User: The target is an Asp23/Gls24 family envelope stress response protein from Streptomyces. Which site does this antibody Fv address?

Target: MIADTRRDRVAGAAAEAAQGVPGVAFLRPGVADLLRNRITERTPRRASLTANRTPGVRVGRDEGDGWHIDIRLVLRRGHRALDVTRAVRAAVVAVLPEEPVASLRITVTGIV

Starting design: VH: QVQLQESGPGLVKPSETLSLTCTVSGFSIIHRAIHWVRQAPGKGLEWLGVIKPDGYAAYNTPFTSRLTISVDTSKNQFSLKLSSVTAADTAVYYCARFSYADPHHWGQGTLVTVSS VL: EIVLTQSPDFQSVTPKEKVTITCRASQSVGLALHWYQQKPDQSPKLLIKHADTLESGIPSRFSGSGSGTDFTLTINSLEAEDAATYYCQQTYEPETTFGQGTKLEIK

Backbone model:
């Protein structure tokens, strides 16, 4: 319960920060991402379905070491993916000064 | 405390352009998307579009030829222009913020009547 | 476009009774589904965010449940002040959509 609330807060803050970066059109899971994760979804469906309140952002925490954050975004045409993903990384870290971030994966799932 | 306030003329003539402004206070808009939603008298809520402070906008498909949403970050203002209006565009127009972590916020709405 | 279909469109209910309103999404929206109350001449008022989280200041007789495509708003002991139109909204996509509304009247 308390861990779920903190996870939701971290995910929401990360989503807000990522959406504020120039070149990000919006956050959205891609079909290709679903295919890439198919093997790793052997856990029970109930466990894999918990708490995705922030579409395009997944957060998890291993034992005591910090947050693992996975962001999926759609890029605006005319922006370079490397520049945008670097800026998203910086923005997300800056918005979470009291939450250790163990890893941050950013995937461009589309271009508009 | 976040506040959104719509303003603009209450009466617009057919075939003209409807122009509205949403003024935002209580947060910096540099990281926030603002949505426009309208509601015709006695009808449901109809989403019009969304704009981010960097100028990226997405529109509901029926409105893509007539609707422009824009932002002036120096004034904390978002604007809506709907061209070639008809009586079918008579509605209460809202601006709104739909946050992931924070509460959703709606303006008070402004009625726009399209009439000769 | 994600279409939200509410049921029923209209319901007339005696005070103190339990009311259930459903919202079905045309595709999964995870938990990004919210419930609003709107009274005449007012802006929509958020009741429940993320399917089941009651907003501050909303009476505990309101509750929400569901995930994916099927969602329910429940009012456990209806009060006269609950007469209003209720909407579900998905924010799974930036192109947010609303259900068509459920008008609730109190006998």
């Amino acid at each position: 319960m308390i861990a779920d609330t903190r996870r939701d807060r971290v995910a929401g803050a990360a989503a807000e920060a990522a959406q504020g970066v120039p070149g990000v059109a919006f956050l959205r899971p891609g079909v290709a991402d679903l295919l890439r994760n198919r093997i790793t979804e052997r856990t029970p469906r109930r466990a894999s379905l918990t708490a995705n309140r922030t579409p395009g952002v997944r957060v998890g925490r291993d034992e005591g070491d910090g947050w693992h954050i996975d962001i999926r975004l759609v890029l605006r045409r005319g922006h370079r993916a490397l520049d945008v993903t670097r800026a998203v990384r910086a923005a997300v870290v800056a918005v979470l000064p009291e939450e250790p971030v163990a890893s941050l994966r950013i995937t461009v799932t589309g271009i508009v | 405390q976040v506040q959104l306030q719509e303003s603009g003329p209450g009466l617009v003539k057919p075939s003209e352009t409807l122009s509205l402004t949403c003024t935002v206070s209580g947060f910096s808009i540099i990281h926030r998307a603002i949505h426009w939603v309208r509601q015709a008298p006695g009808k449901g809520l109809e989403w019009l579009g969304v704009i981010k402070p960097d100028g990226y906008a997405a529109y509901n498909t029926p409105f893509t030829s007539r609707l422009t949403i824009s932002v002036d970050t120096s004034k904390n203002q978002f604007s809506l222009k709907l061209s070639s209006v008809t009586a079918a565009d008579t509605a209460v127009y809202y601006c709104a913020r739909f946050s992931y972590a924070d509460p959703h916020h709606w303006g008070q709405g402004t009625l726009v009547t399209v009439s000769s | 476009e994600i279409v939200l279909t509410q049921s029923p469109d209209f319901q007339s209910v005696t005070p103190k009774e339990k009311v259930t309103i459903t919202c079905r999404a045309s595709q999964s929206v995870g938990l990004a589904l919210h419930w609003y109350q709107q009274k005449p001449d007012q802006s929509p008022k958020l009741l429940i965010k993320h399917a089941d989280t009651l907003e501050s200041g909303i009476p505990s007789r309101f509750s929400g449940s569901g995930s994916g495509t099927d969602f329910t708003l429940t009012i456990n002991s209806l009060e006269a002040e609950d007469a209003a139109t209720y909407y579900c909204q998905q924010t799974y996509e930036p192109e947010t959509t609303f259900g068509q509304g459920t008008k609730l009247e109190i006998k």

Advisor: The site spans target helix residues including E16, Q19 and G20, strand residues A25, F26, L27 and R76, and loop residues including V24, R53 and P55. All structures and binding effects here are inferred by computation, not observed. HC and LC denote the antibody's heavy and light chains, each numbered sequentially.

User: The first candidate changes HC Y to L at position 56, S to N at 99 and Y to A at 100. What happens?

Advisor: HC Y56 rests against target A25, F26, R76 and V112, and HC S99 grazes E16. HC Y100 contacts target A15, E16, Q19 and T54, hydrogen bonding with E16 and Q19. Predicted binding is about the same, so the start remains the running best. Leucine keeps its predecessor's partners except R76, asparagine still grazes E16, and alanine only brushes target R53 and T54. The contacts do not explain why losing so much costs so little.

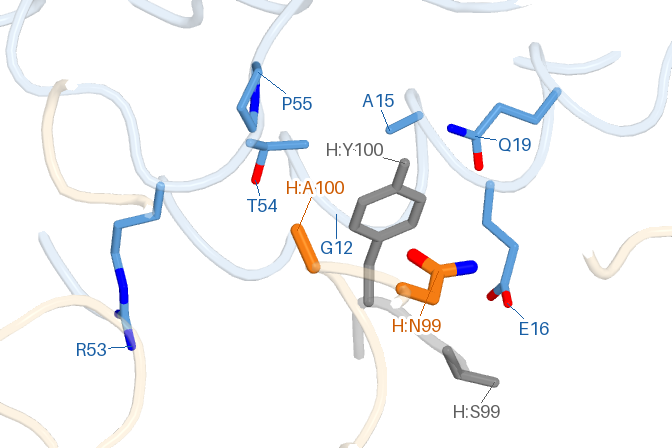
HC Y to A at 100 and S to N at 99 near target E16, Q19 and T54, with old side chains gray, new ones orange and target residues blue. The close-ups each come from a single predicted structure, whose polar contacts are dashed; the description keeps to bonds found in a majority of the models.

User: What about HC K to L at position 52 and S to N at 99, with LC P to A at 94?

Advisor: HC K52 hydrogen bonds to the target backbone at Q19 and V24, HC S99 skims target E16, and LC P94 meets target F26 and R28. The predicted loss is large, and no reliable pose emerges. Leucine cannot make lysine's bonds, which may contribute.

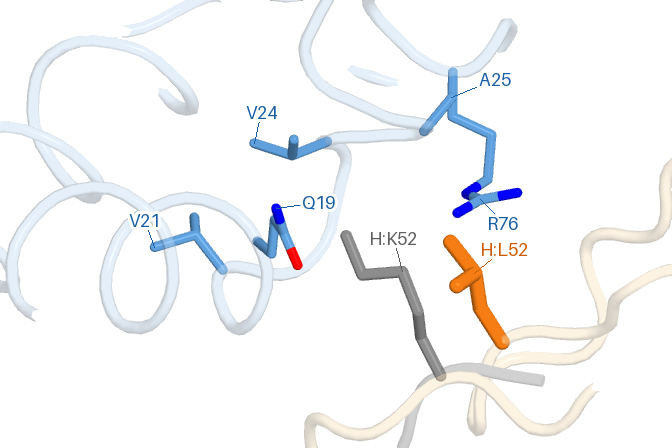
HC K to L at 52, near target Q19, V21 and V24.

User: And HC R to Y at position 32, Y to R at 56 and Y to F at 100?

Advisor: HC R32 forms a salt bridge with target E16, HC Y56 covers the target's A25 and F26 patch, and HC Y100 bonds with E16 and Q19. This candidate is expected to be a much weaker binder, and its placement is uncertain. Losing a charge pair while putting charge on a largely nonpolar patch could be responsible.

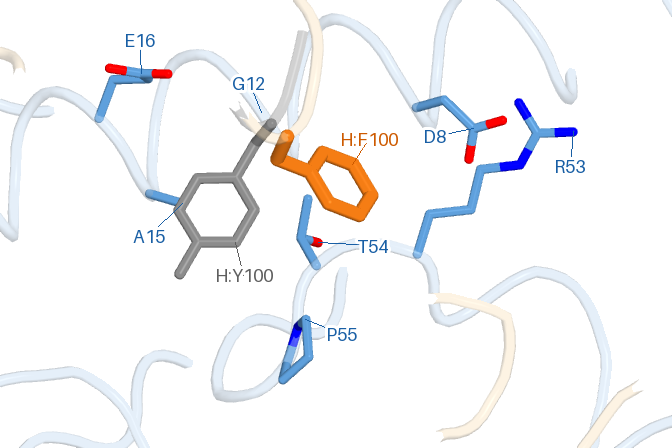
HC Y to F at 100, overlaid on the earlier pose near target A15, E16 and T54.

User: How about HC R to K at position 32, K to L at 52 and S to K at 99?

Advisor: HC R32 pairs with target E16, HC S99 lightly touches it, and HC K52 bonds to the target backbone. Binding is far less likely, by the model, with no dependable pose. Position 32 stays positive, so the lost backbone bonds are a suspect, though no change is isolated.

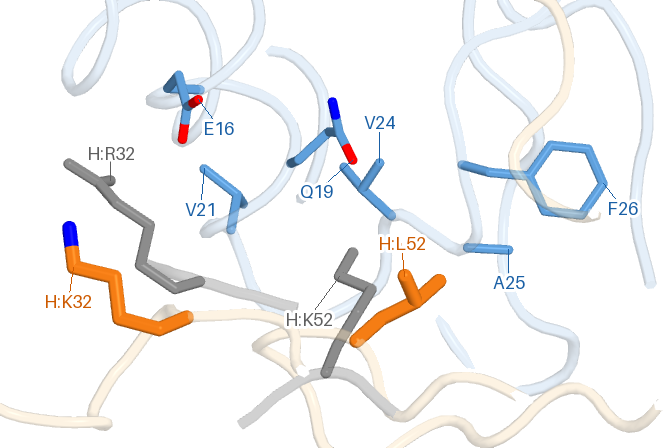
HC K to L at 52 and R to K at 32, overlaid on the earlier pose near target E16, Q19 and V24.

User: Consider HC K to S at position 52, with LC A to Y at 32 and E to D at 93.

Advisor: HC K52 reaches the target backbone, LC A32 sits against target P55, and LC E93 brushes target R28. The predicted effect is strongly negative, leaving the pose unresolved. Serine may be too short for lysine's bonds, and tyrosine may crowd P55.

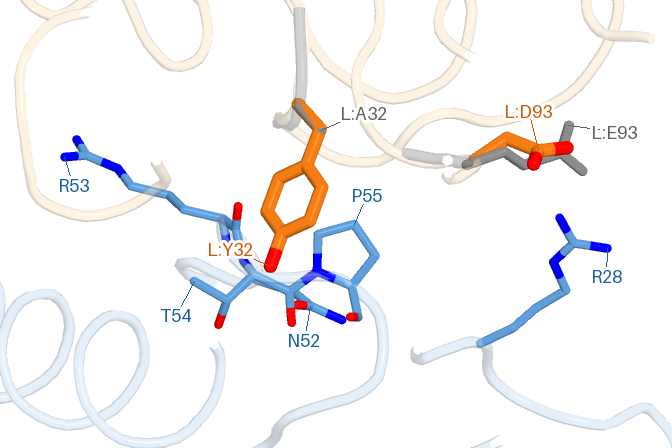
LC A to Y at 32 and E to D at 93, overlaid on the earlier pose near target R28 and P55.

User: What does HC R to A at position 32 do alone?

Advisor: It removes the arginine paired with target E16. This is predicted to improve binding, and the candidate becomes the running best. Alanine makes no lasting contact, but HC R97 now forms a salt bridge with E16. That substitute may explain why the first arginine is dispensable, though less clearly why binding should improve.

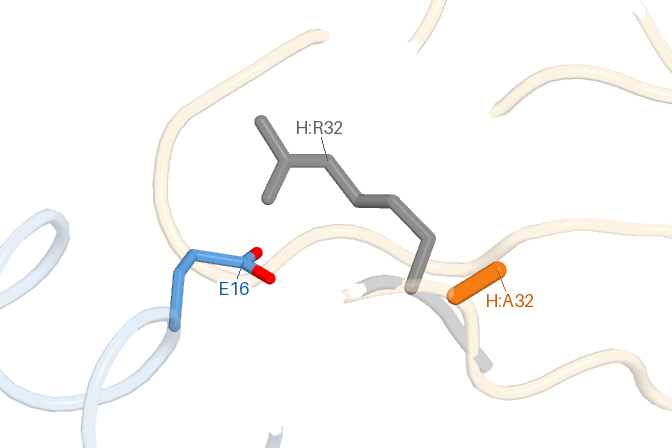
HC R to A at 32, near target E16.

User: With that carried forward, what about HC Y to F at position 56?

Advisor: The tyrosine lies against target A25, F26, R76 and V112. The predicted effect is neutral, so the change is not kept. Phenylalanine touches the same residues, suggesting that the hydroxyl adds little.

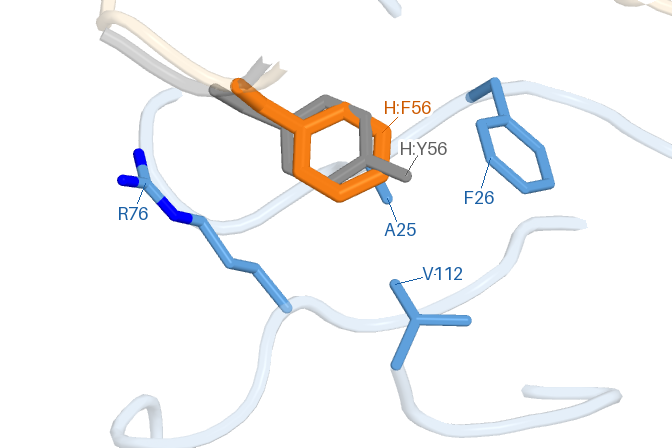
HC Y to F at 56, beside target A25, F26, R76 and V112.

User: And LC P to I at position 94?

Advisor: The proline nestles against target F26. Replacing it brings a large predicted loss and no trustworthy pose. Both residues are nonpolar, so proline's compact shape or its restraint of the loop probably matters.

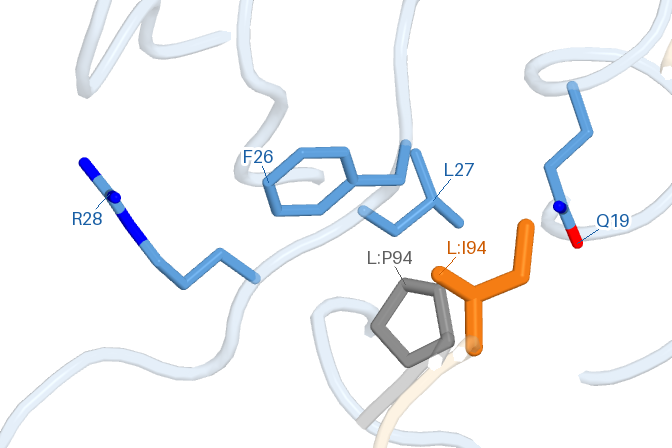
LC P to I at 94, near target F26 and R28.

User: What of HC G to P at position 55 and R to K at 97, with LC T to V at 53?

Advisor: HC G55 grazes target R76, HC R97 pairs with target E16, and LC T53 hydrogen bonds to target R53. A much weaker binder is expected, with no settled placement. Proline could distort the loop, and valine lacks threonine's bonding hydroxyl, but their effects cannot be separated from the lysine's.

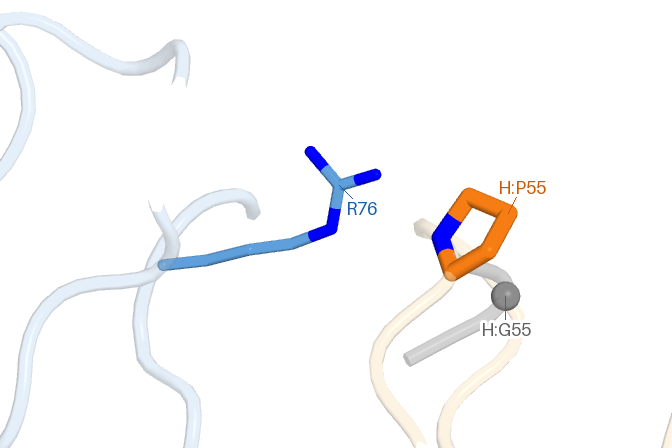
HC G to P at 55, near target R76.

User: Take HC H to Y at position 31 and K to Q at 52, with LC L to A at 31.

Advisor: HC H31 skims the target helix, and HC K52 bonds to target Q19 and V24. LC L31 contacts target N52 and R53, with a backbone bond to N52. Together the changes are predicted to impair binding severely, and no clear pose results. Glutamine can donate hydrogen bonds, but may lack the necessary reach and charge.

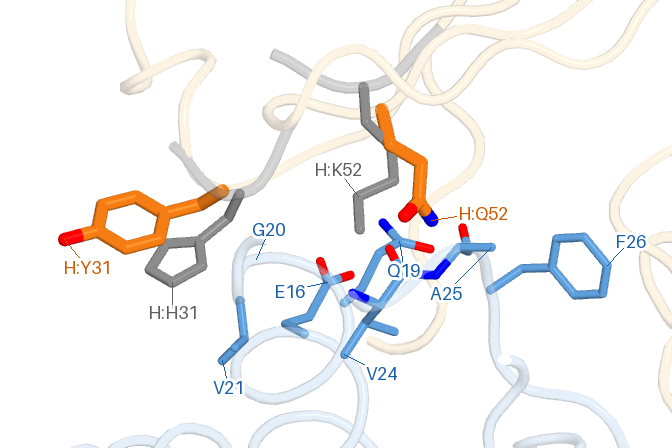
HC K to Q at 52 and H to Y at 31, overlaid on the earlier pose near target Q19, G20 and V24.

User: How does HC Y to D at position 56 fare?

Advisor: The ring covers target A25, F26, R76 and V112. By the model, this candidate is far less likely to bind and cannot be placed reliably. Despite the positive R76 nearby, the patch seems to need nonpolar coverage that aspartate cannot supply.

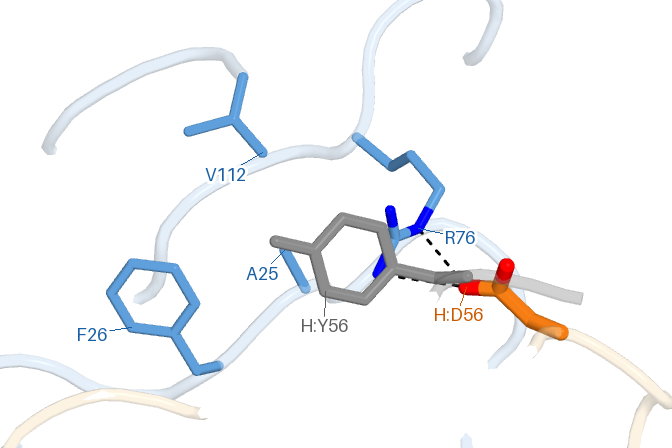
HC Y to D at 56, beside target A25, F26, R76 and V112.

User: And HC A to L at position 33, with LC D to W at 52 and Y to D at 92?

Advisor: HC A33 brushes target Q19, LC D52 forms a salt bridge with target R53, and LC Y92 leans on target P29 and P55. The predicted effect is strongly negative. Leucine meets target Q19 and F26, and the new aspartate bonds to target N52, but tryptophan only grazes R53. Some HC contacts with target Q19, R76 and V112 also disappear. Losing the salt bridge and the ring against the prolines plausibly outweighs the additions.

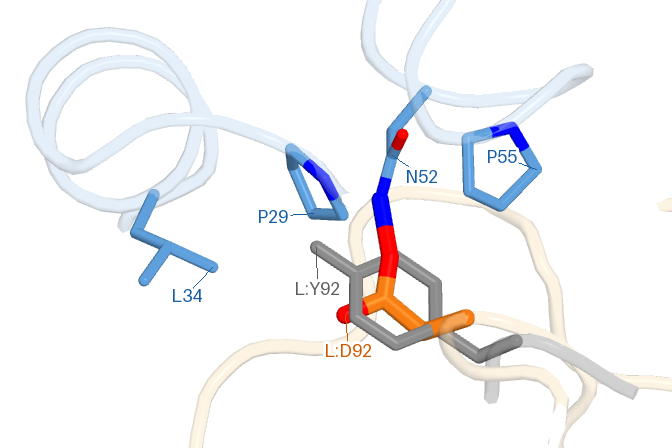
LC Y to D at 92, near target P29, N52 and P55.

User: What about HC I to H at position 30 and K to L at 52, with LC T to W at 53?

Advisor: HC I30 just reaches target G20, HC K52 bonds to the target backbone, and LC T53 bonds to target R53. There is a large predicted loss, without a credible pose. Removing hydrogen bonds from both chains is a possible cause.

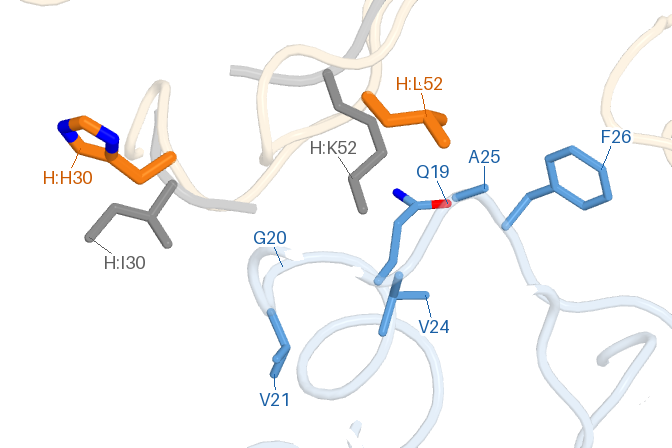
HC K to L at 52 and I to H at 30, overlaid on the earlier pose near target Q19, G20 and V24.

User: Consider HC A to R at position 32, I to W at 34 and Y to F at 56.

Advisor: HC A32 and I34 have no consistent target contact, while HC Y56 covers the nonpolar patch and target R76. This candidate is expected to be a much stronger binder and becomes the running best, carrying all three changes.

HC R32 takes back the salt bridge to target E16 from HC R97, and HC F56 covers target A25, F26 and V112. HC K52 and Y100 gain bonds to the target backbone at V21 and L27, respectively. HC G55 bonds to target R76 as HC D54 loses its links there. HC W34 makes no steady target contact but may reposition the loops from within, although no candidate tests it alone.

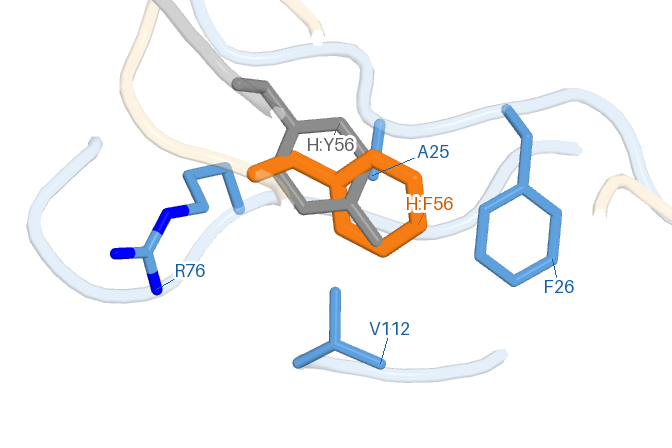
HC Y to F at 56, beside target A25, F26, R76 and V112.

User: From there, what does HC F to D at position 56 do?

Advisor: Phenylalanine rests on target A25, F26 and V112. The change is predicted to impair binding greatly, leaving no dependable pose. Again, a small charged group probably suits this patch poorly.

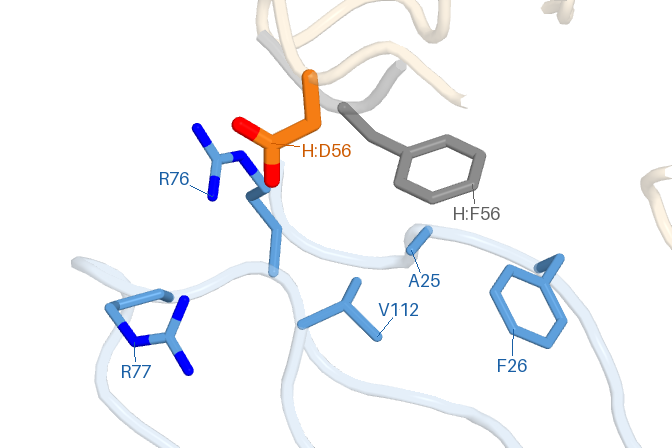
HC F to D at 56, overlaid on the earlier pose near target A25, F26 and V112.

User: And LC T to S at position 91?

Advisor: Threonine only brushes target P55. The predicted loss is large. Serine brushes it too, a backbone bond to target R76 shifts from HC G55 to D54, and HC Y100 adds contact with target E16. These small differences do not explain the result.

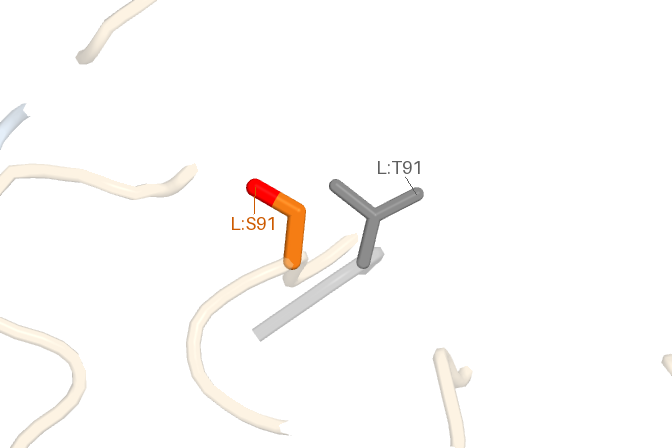
LC T to S at 91, with no target residue close enough to draw.

User: What about LC L to E at position 31?

Advisor: Leucine lies along target R53. Predicted binding is essentially unchanged, so the running best stands. Glutamate keeps that contact and adds a salt bridge, while LC H50 gains a backbone bond to R53. With LC D52 already paired to that arginine, another acid may barely repay the cost of shedding water.

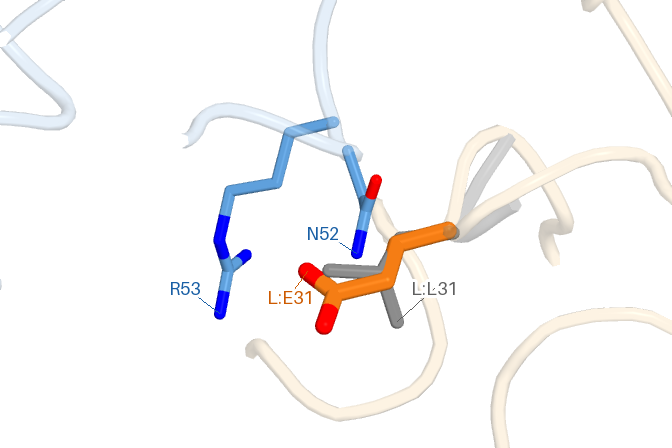
LC L to E at 31, near target N52 and R53.

User: Which design is best overall?

Advisor: It differs from the start by HC I to W at position 34 and Y to F at 56, and is expected to be a far stronger binder.

Its sequence: VH: QVQLQESGPGLVKPSETLSLTCTVSGFSIIHRAWHWVRQAPGKGLEWLGVIKPDGFAAYNTPFTSRLTISVDTSKNQFSLKLSSVTAADTAVYYCARFSYADPHHWGQGTLVTVSS VL: EIVLTQSPDFQSVTPKEKVTITCRASQSVGLALHWYQQKPDQSPKLLIKHADTLESGIPSRFSGSGSGTDFTLTINSLEAEDAATYYCQQTYEPETTFGQGTKLEIK

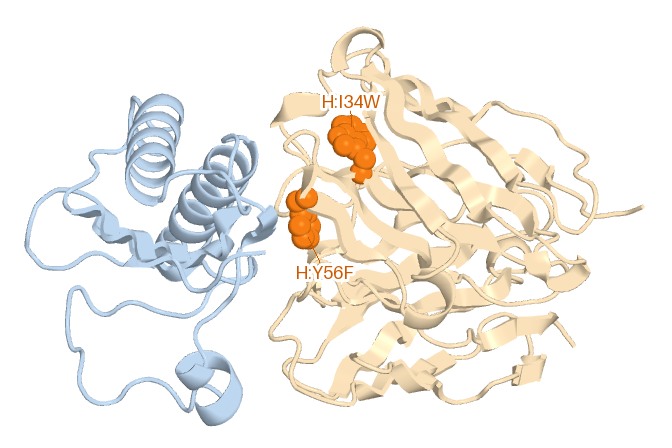
The final complex, with the target pale blue, the binder pale orange and side chains differing from the start as orange spheres.

User: What does this target want from a binder?

Advisor: The predictions favor a hydrophobic side chain at HC 56 over target A25, F26 and V112, proline at LC 94 against F26, and threonine at LC 91. They favor HC W34 in combination with R32 and F56, although target E16 can pair with arginine at either HC 32 or 97.

Evidence from combined changes supports HC K52 for bonding to the target backbone, LC D52 and T53 as polar partners for target R53, and LC Y92 against the target's prolines. HC Y100 makes broad contact, yet appears replaceable in one combination. The predictions argue against aspartate at HC 56, isoleucine at LC 94, serine at LC 91, and combinations that give up HC K52.